The starting design is a nanobody of 120 residues, modelled against a bacterial translation initiation factor.

Target sequence: MAKLRIEKAGRGGKTVTVVDGLPRNEVFLRELLQELKRACGCGGAVRETAIELQGDLRDRVRDHLTGKGHAVKG

Starting nanobody: QVQLQESGGGLVQAGGSLRLSCAASGRTSSNLIMAWFRQTPGKEREFVAAITMDVGFALYADSVKGRLTISRGNAKNTVSLQMNVLKPDDTAVYYCAADLGNSYTPTWYWGQGTQVTVSS

Co-folded model of the target and the binder:
């Protein structure tokens, strides 16, 4: 189950959307990151076992993942 | 230890279709990820598609979106790759892979590969 939340990143306090609860696999996470960046028009990175996207993108991420049949919290 | 057995490769004309299958046996995990990669001589293995075995969430490389479909098979720990509208550039050895999903750096178990050849 994907889990969404907002965090402040770094000293600048910029808003990021954190996507957690994902499979623990670097290849899978990098491919999903590229898909989400295209769907949301944003920057991002893989951080350990989560994806971090620049901005408050919870609604866009939720819509994209649920549209593919994936369960989402947040 | 995970053992993987691919099948379904062969020779097909451009525009044609093939269906690859892969069965994993041995160790399993509730976090099992199965995937297809492909490789042409002189190049690194290229990611093609992956699927989570618990819920069926699939991802695809951009080069194959809309033409290739990964799905879970009827048998436990079995996946297939439906390959449609094949092009000569799809010619490669296709490898099934499995990862137990327990660490960030994957430990892929690999099949021996199956040749797909697309002629014009």
């Amino acid at each position: 189950m994907a889990k969404l939340r907002i965090e402040k990143a770094g000293r600048g306090g910029k808003t990021v959307t954190v996507v957690d609860g994902l499979p623990r696999n670097e290849v899978f996470l990098r491919e999903l990151l590229q898909e989400l960046k295209r769907a949301c028009g944003c920057g991002g990175a893989v951080r350990e076992t989560a994806i971090e996207l620049q901005g408050d993108l919870r609604d866009r991420v939720r819509d994209h993942l649920t549209g593919k049949g994936h369960a989402v919290k947040g | 230890q995970v053992q993987l057995q691919e099948s379904g490769g062969g020779l097909v004309q451009a525009g044609g279709s093939l269906r690859l299958s892969c069965a994993a046996s041995g160790r399993t995990s509730s976090n099992l990820i199965m995937a297809w990669f492909r490789q042409t001589p002189g190049k690194e293995r290229e990611f093609v598609a992956a699927i989570t075995m618990d819920v069926g969430f699939a991802l695809y490389a951009d080069s194959v979106k809309g033409r290739l479909t990964i799905s879970r098979g009827n048998a436990k720990n079995t996946v297939s790759l439906q390959m449609n509208v094949l092009k000569p550039d799809d010619t490669a050895v296709y490898y099934c892979a499995a990862d137990l999903g327990n660490s960030y750096t994957p430990t892929w178990y690999w099949g021996q590969g199956t040749q797909v050849t697309v002629s014009s």

Residues are numbered sequentially along each chain, not by an antibody scheme. Nothing here has been assayed: the structures and all effects on binding are computed predictions.

The nanobody sits against a target helix and the loop leading into it. In CDR2, Ala50, Thr52, Phe57 and Leu59 gather around the target's Phe28, while framework Phe47 meets its Val27 and Glu31. Ile33 of CDR1 and Asp99, Pro106 and Trp108 of CDR3 surround the target's Asn25, and the binder's Tyr104 lies along Glu26. Framework Asp62 forms a salt bridge with the target's Arg38.

Each trial makes substitutions in the template, the best design up to that point.

## Trial 1: I33R, V55T and G101V

According to the prediction, I33R, V55T and G101V together make the binder much worse at holding the target. In the template, Ile33 rests on the target's Asn25, Gly101 grazes Arg24, and Val55 has no steady partner. The variant cannot be placed reliably. Added bulk beside the target loop may be responsible, but the effects cannot be separated.

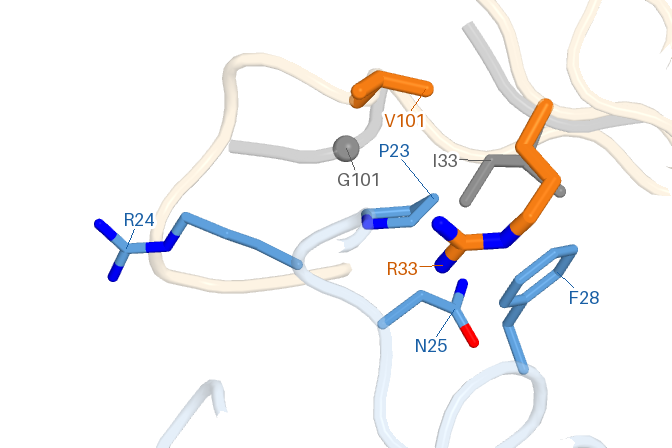
I33R and G101V laid onto the template's pose near target Pro23, Arg24 and Asn25, with old side chains gray, new ones orange and target residues blue. These views use one predicted model apiece and draw its polar contacts as dashes; the description keeps to bonds found in a majority of the models.

## Trial 2: A58T, N102I and P106S

The combination of A58T, N102I and P106S is predicted to be neutral for binding. Thr58 keeps the backbone hydrogen bond to the target's Lys68, and Ile102, like the asparagine, only brushes Arg24. Ser106 trades proline's contact with Asn25 for a hydrogen bond to the Glu26 backbone, perhaps an even exchange. The template is unchanged.

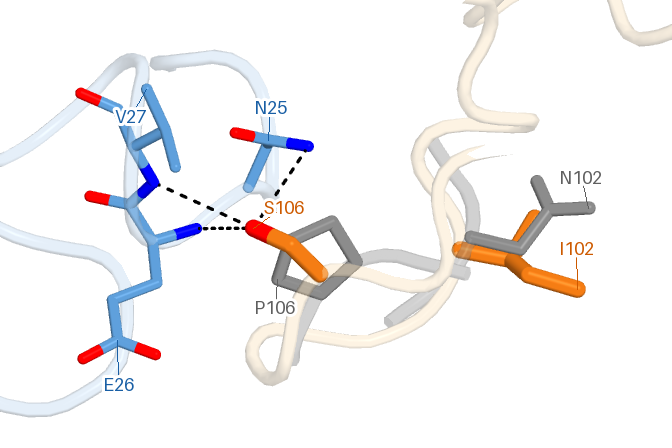
P106S and N102I, with target Asn25, Glu26 and Val27.

## Trial 3: A50T and Y104T

Introduced together, A50T and Y104T give a predicted affinity that is improved. Ala50 lies against the target's Phe28, which Thr50 touches only lightly. Tyr104 shares a backbone hydrogen bond with Glu26 and covers Leu29, Val46 and Glu48, whereas Thr104 merely skims Arg24 and Thr49. These thinner contacts do not explain the gain. Both substitutions enter the template.

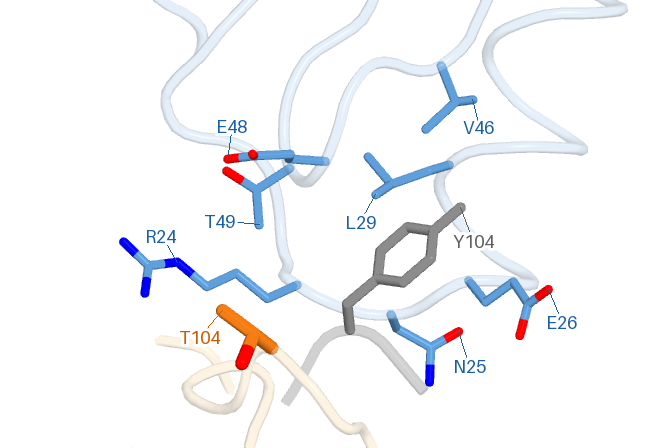
Y104T, with target Arg24, Glu26, Leu29, Val46, Glu48 and Thr49.

## Trial 4: L59W

For L59W, computed binding to the target is far lower. Leu59 of CDR2 fits against Phe28, Glu31 and Leu32 on the target helix. With tryptophan, no dependable complex emerges, suggesting that the rigid indole is too large for this space.

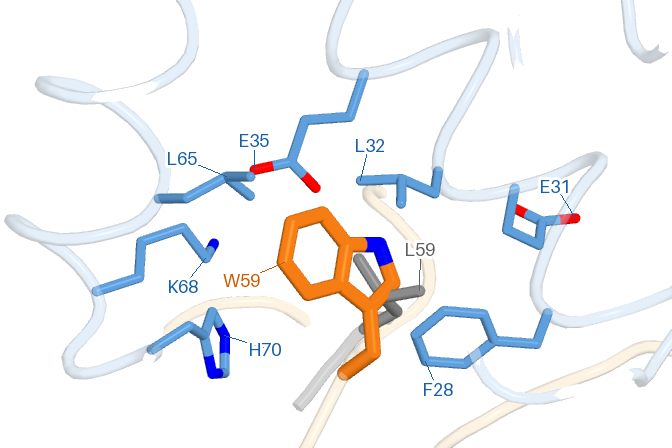
L59W, with target Phe28, Glu31 and Leu32.

## Trial 5: N31G, L59N and D99I

In the model, N31G, L59N and D99I leave the binder far less able to hold the target, and its position becomes uncertain. Asn31 of CDR1 has only a glancing contact with the target's Pro23. The other changes look costlier, though neither is isolated: Asn59 brings a polar amide to a largely hydrophobic patch, and Ile99 cannot replace aspartate's hydrogen bond to Asn25.

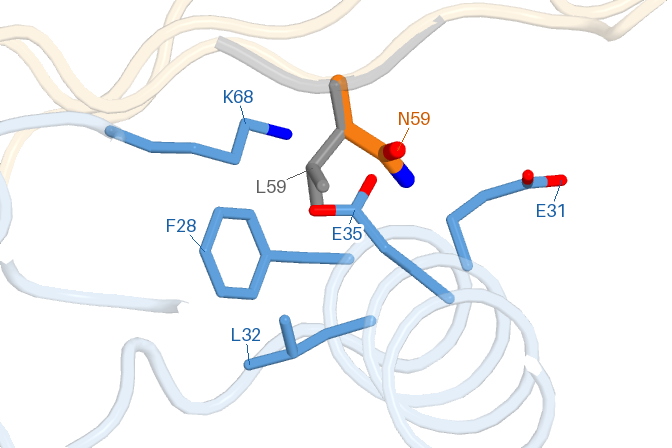
L59N laid onto the template's pose, with target Phe28, Glu31 and Leu32.

## Trial 6: F57P

F57P is predicted to be strongly unfavorable for binding. The binder's Phe57 nestles among the target's Phe28, Leu32, Leu65, Lys68 and His70, bridging two helical segments. The variant finds no convincing pose. Proline lacks the ring's reach and may also distort the CDR2 backbone.

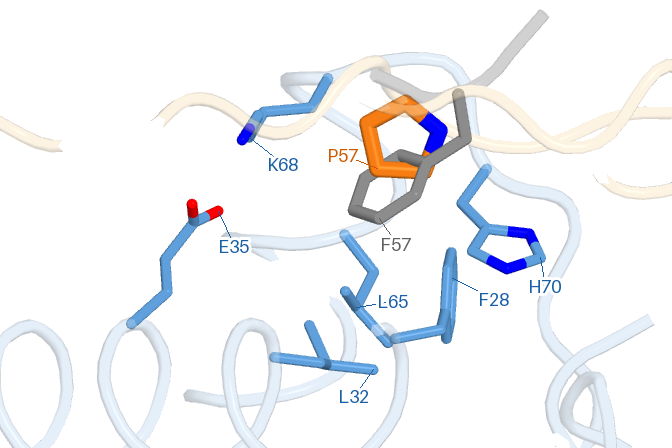
F57P laid onto the template's pose, with target Phe28, Leu32, Leu65 and His70.

## Trial 7: L59V

With L59V in the binder, the expected affinity is improved. Val59 meets the same target residues as leucine: Phe28, Glu31 and Leu32. Elsewhere, Thr104 gains a backbone hydrogen bond with the target's Glu26, Thr52 replaces Ile33 against Pro23, and Phe57 loses touch with Lys68. The shorter hydrophobic side chain may let the binder settle more comfortably. Val59 is carried forward.

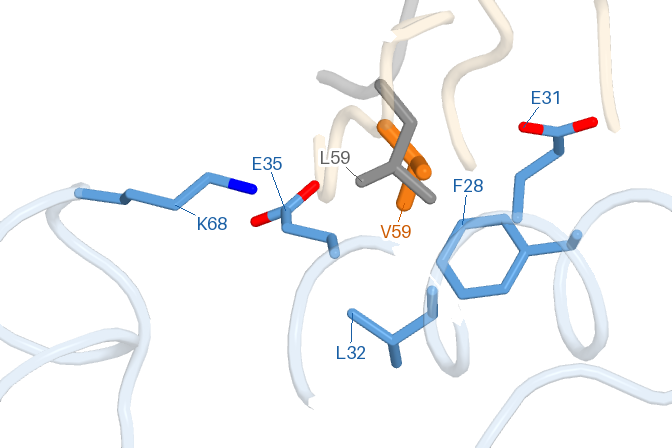
L59V, with target Phe28, Glu31 and Leu32.

## Trial 8: F57N and W108G

For F57N with W108G, predicted binding is much lower, and no pose can be trusted. Two aromatic contacts disappear at once: Phe57 in the cluster around the target's Phe28, and Trp108 of CDR3 against Asn25 and Val27. Neither replacement offers comparable nonpolar surface, so either could account for the loss.

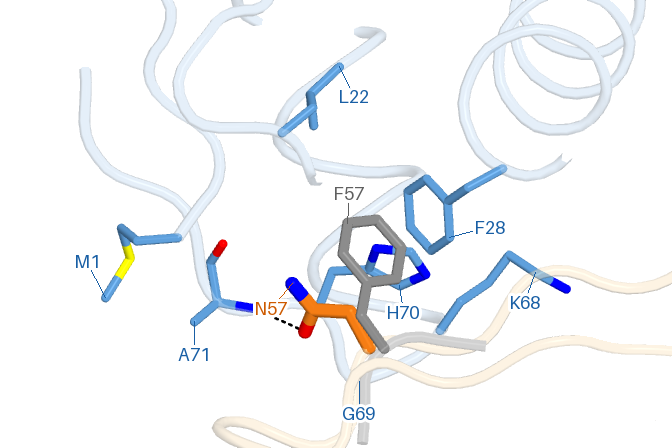
F57N, with target Leu22, Phe28, Lys68 and His70.

## Trial 9: I33W, F57Q and T104D

By the prediction, I33W, F57Q and T104D greatly weaken the binder's hold. Trp33 adds bulk where isoleucine meets the target's Asn25, Gln57 puts an amide in the hydrophobic cluster, and Asp104 brings negative charge near Glu26. Each is a plausible cause, but the modelled complex is too uncertain to choose among them.

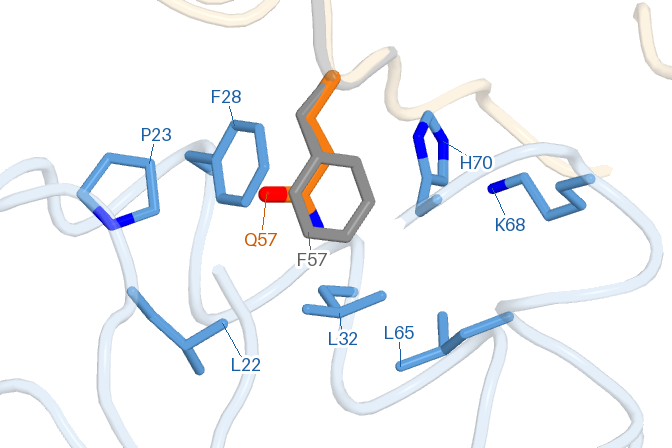
F57Q laid onto the template's pose, with target Phe28, Leu32, Leu65 and His70.

## Trial 10: A58D, G101Q and T104Y

Together, A58D, G101Q and T104Y are computed to be favorable for binding. Asp58 keeps alanine's backbone hydrogen bond to the target's Lys68, adding a salt bridge to that lysine and a hydrogen bond to His70. Gln101 reaches further than glycine, lying on Pro23 and bonding to the Arg24 backbone. Tyr104 gives up threonine's contact with Arg24 but again covers Glu26, Leu29, Val46 and Glu48.

Nearby, the binder's Ile33 regains Pro23, and the backbone of Asn102 bonds to Arg24. No single substitution can take the credit, and all three join the template.

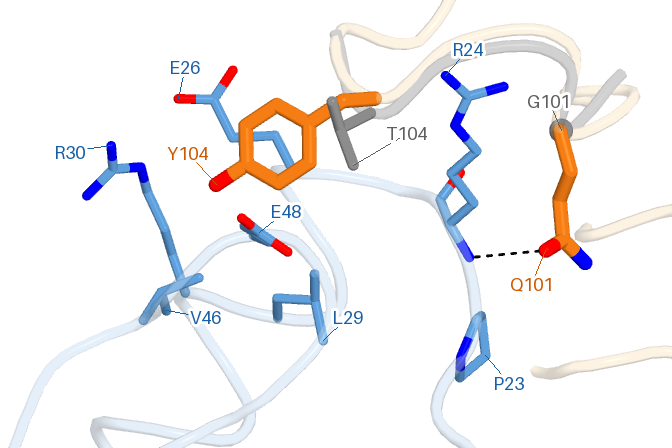
T104Y and G101Q, with target Pro23, Arg24, Glu26, Leu29, Val46 and Glu48.

## Trial 11: T50I and D99L

Introducing T50I and D99L gives a predicted affinity that is severely compromised. Ile50 touches the target's Phe28, as threonine does. Leu99 contacts Asn25 but cannot hydrogen-bond to it as aspartate does. Ile33 also loses Pro23, and both Gln101 and Asn102 lose their bonds to Arg24. Asp99 may help organize this region, although Ile50 could share the blame.

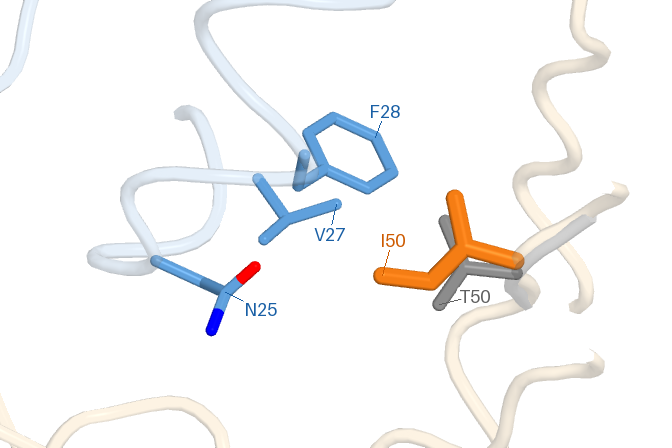
T50I, with target Asn25, Val27 and Phe28.

## Trial 12: I33S

For I33S, modelled binding is far lower. Ile33 spans the target's Pro23 and Asn25, while the small, polar serine holds neither. The bonds from Gln101 and Asn102 to Arg24 vanish, as does Trp108's contact with Asn25. Isoleucine thus appears to support the fit of neighboring CDR3 as well.

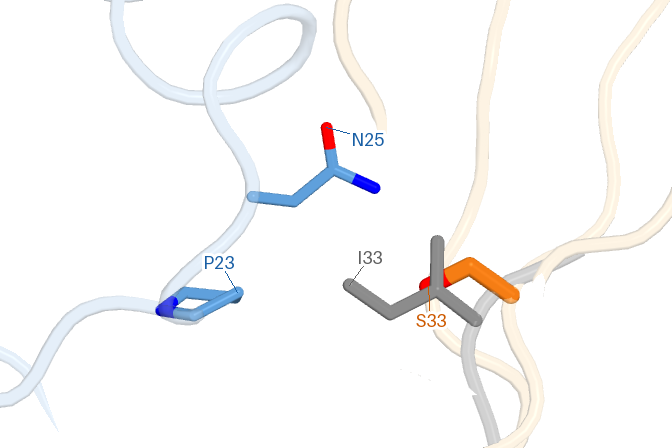
I33S, with target Pro23 and Asn25.

## Trial 13: Q101W

According to the prediction, Q101W makes the binder much worse at holding the target. Gln101 lies along the target's Pro23 and hydrogen-bonds to the Arg24 backbone. The tryptophan variant has no well-defined placement, probably because a broad ring cannot fit where a slender, flexible side chain does.

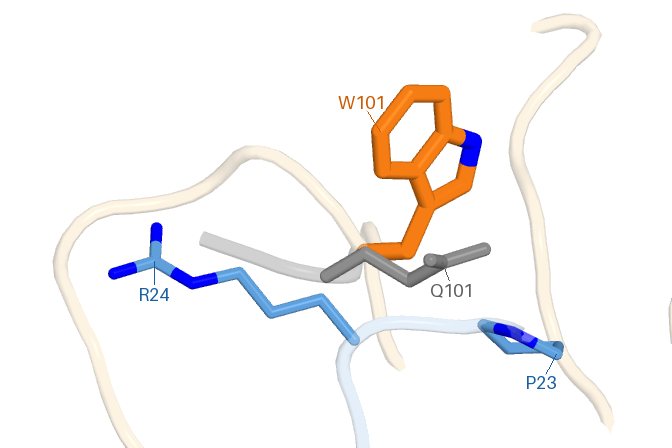
Q101W laid onto the template's pose, with target Pro23 and Arg24.

## Trial 14: D58N

D58N is expected to be neutral for binding. Asn58 retains the backbone hydrogen bond to the target's Lys68 and replaces the salt bridge with a side-chain hydrogen bond, while the bond to His70 is lost. Negative charge therefore seems dispensable here. The template keeps Asp58.

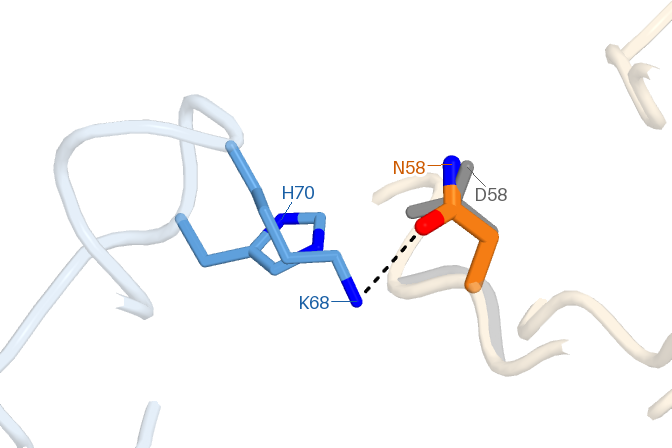
D58N, with target Lys68 and His70.

## Trial 15: G56V and V59R

Introduced into CDR2, G56V and V59R give a computed affinity that is badly compromised, with no credible pose. Gly56 only skirts the target's His70, but valine could restrict the loop's backbone. Arg59 puts a long, charged side chain against Phe28 and Leu32, and nearby Glu31 apparently cannot rescue the pair of changes.

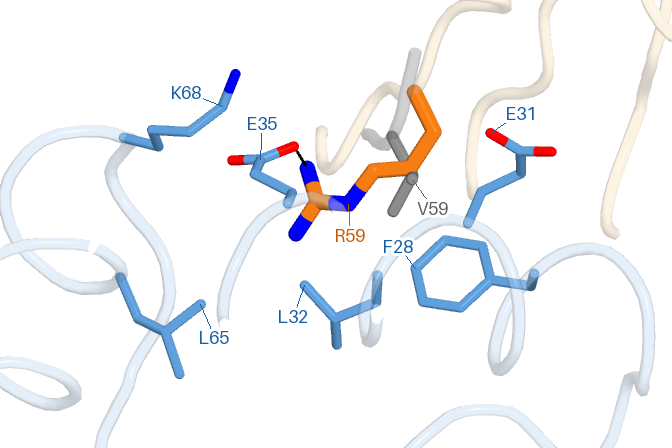
V59R, with target Phe28, Glu31, Leu32 and Glu35.

## Trial 16: I33T

For I33T, predicted binding is much lower. Threonine is branched like isoleucine, yet it misses the target's Pro23 and scarcely reaches Asn25. Gln101 also loses Pro23, Asn102 its bond to Arg24, and Tyr104 its contact with Val46. Taken with serine, this suggests that position 33 needs isoleucine's length and nonpolar character.

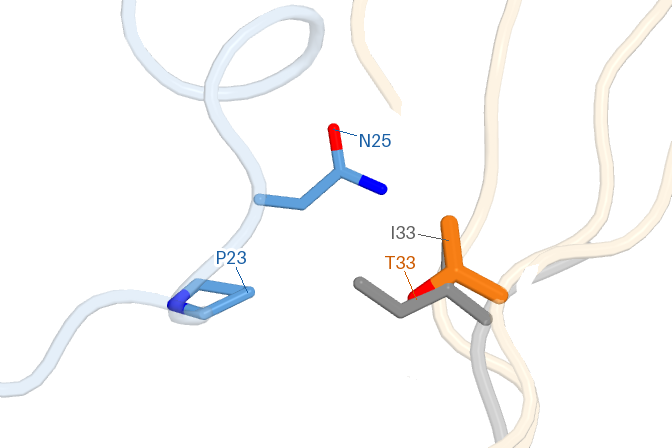
I33T, with target Pro23 and Asn25.

## Trial 17: F57L, V59L and Q101G

In the model, F57L, V59L and Q101G make the binder worse at holding the target. Leu57 keeps the target's Phe28 and His70 but falls short of Leu32 and Leu65. Leu59 extends to Glu35, and Gly101 loses Pro23 while bonding to Arg24 backbone to backbone. Ile33 takes over from Thr50 against Phe28, and the bonds from Asp58 to His70 and Asn102 to Arg24 break. A less completely filled hydrophobic cluster may contribute, as may the reversal of L59V.

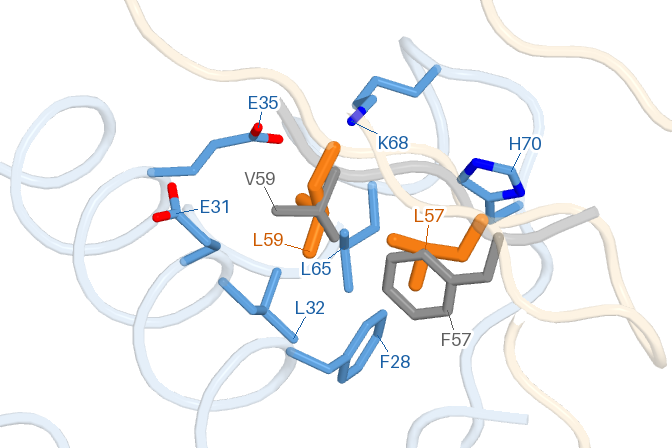
F57L and V59L, with target Phe28, Leu32, Glu35, Leu65 and His70.

## Trial 18: Y104M

Y104M is predicted to be neutral for binding. Methionine preserves the backbone hydrogen bond with the target's Glu26 and the contacts with Leu29 and Glu48, exchanging Val46 for Arg24 and Thr49. Asp58 loses its salt bridge to Lys68. An aromatic ring seems unnecessary at position 104, though Tyr104 stays in the template.

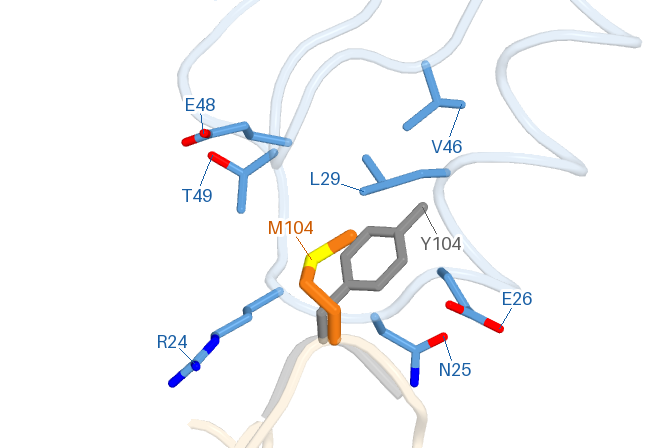
Y104M, with target Arg24, Glu26, Leu29, Val46, Glu48 and Thr49.

## Trial 19: F57P and D58T

With F57P and D58T, the expected affinity is severely compromised and the pose unresolved. Phe57's contacts around the target's Phe28 are removed, along with the carboxylate that engages Lys68 and His70. Proline is the likelier cause, since it has a similar effect alone, whereas Thr58 is tolerated in trial 2.

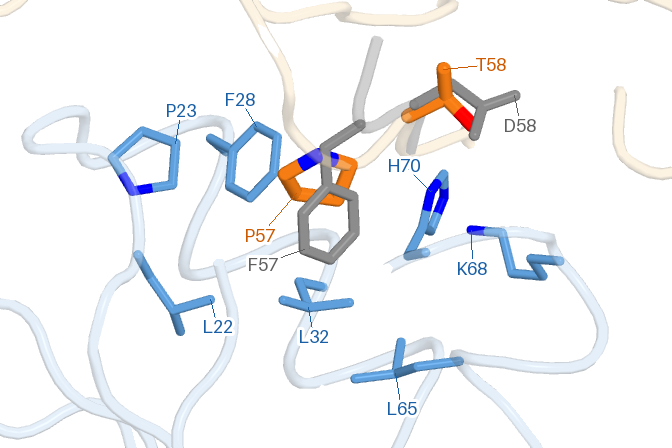
F57P and D58T laid onto the template's pose, with target Phe28, Leu32, Lys68 and His70.

## What the target asks of a binder

The best design is the one from trial 10, which differs from the start by A50T, A58D, L59V and G101Q. It has a confidently modelled interface and is predicted to bind far better than the starting nanobody.

Final sequence: QVQLQESGGGLVQAGGSLRLSCAASGRTSSNLIMAWFRQTPGKEREFVATITMDVGFDVYADSVKGRLTISRGNAKNTVSLQMNVLKPDDTAVYYCAADLQNSYTPTWYWGQGTQVTVSS

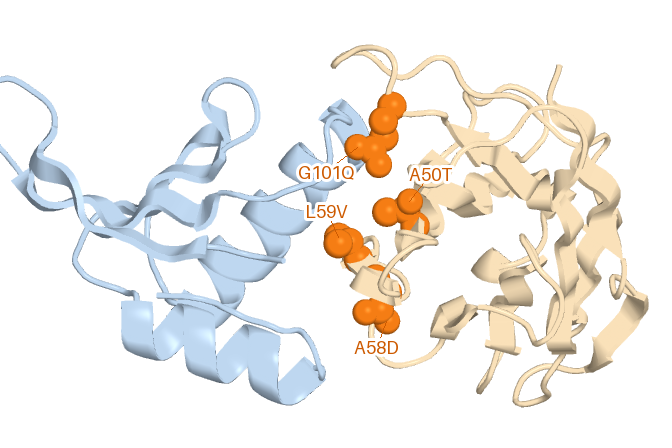
The final complex, with the target pale blue, the binder pale orange and the side chains that differ from the start as orange spheres.

On the target's helical surface around Phe28 and Leu32, the predictions favor phenylalanine at binder position 57 and a compact hydrophobic residue at 59, with valine ahead of leucine. Phe47, Thr50 and Thr52 complete this face, flanked by salt bridges from framework Asp62 and Lys65 to the target's Arg38 and Glu35.

At the target loop from Pro23 to Asn25, they favor isoleucine at 33, supported by the hydrogen bonds of Asp99 and Gln101 and the ring of Trp108, although the evidence for those three comes largely from combined substitutions. Positions 58 and 104 are more permissive, perhaps because each bonds through its backbone: aspartate or asparagine serves at 58, and tyrosine or methionine at 104.

The predictions argue most clearly against small polar residues at 33, proline at 57, and tryptophan at 59 or 101. Polar residues at 57 or 59 and nonpolar ones at 99 also look best avoided, though each appears only alongside other substitutions.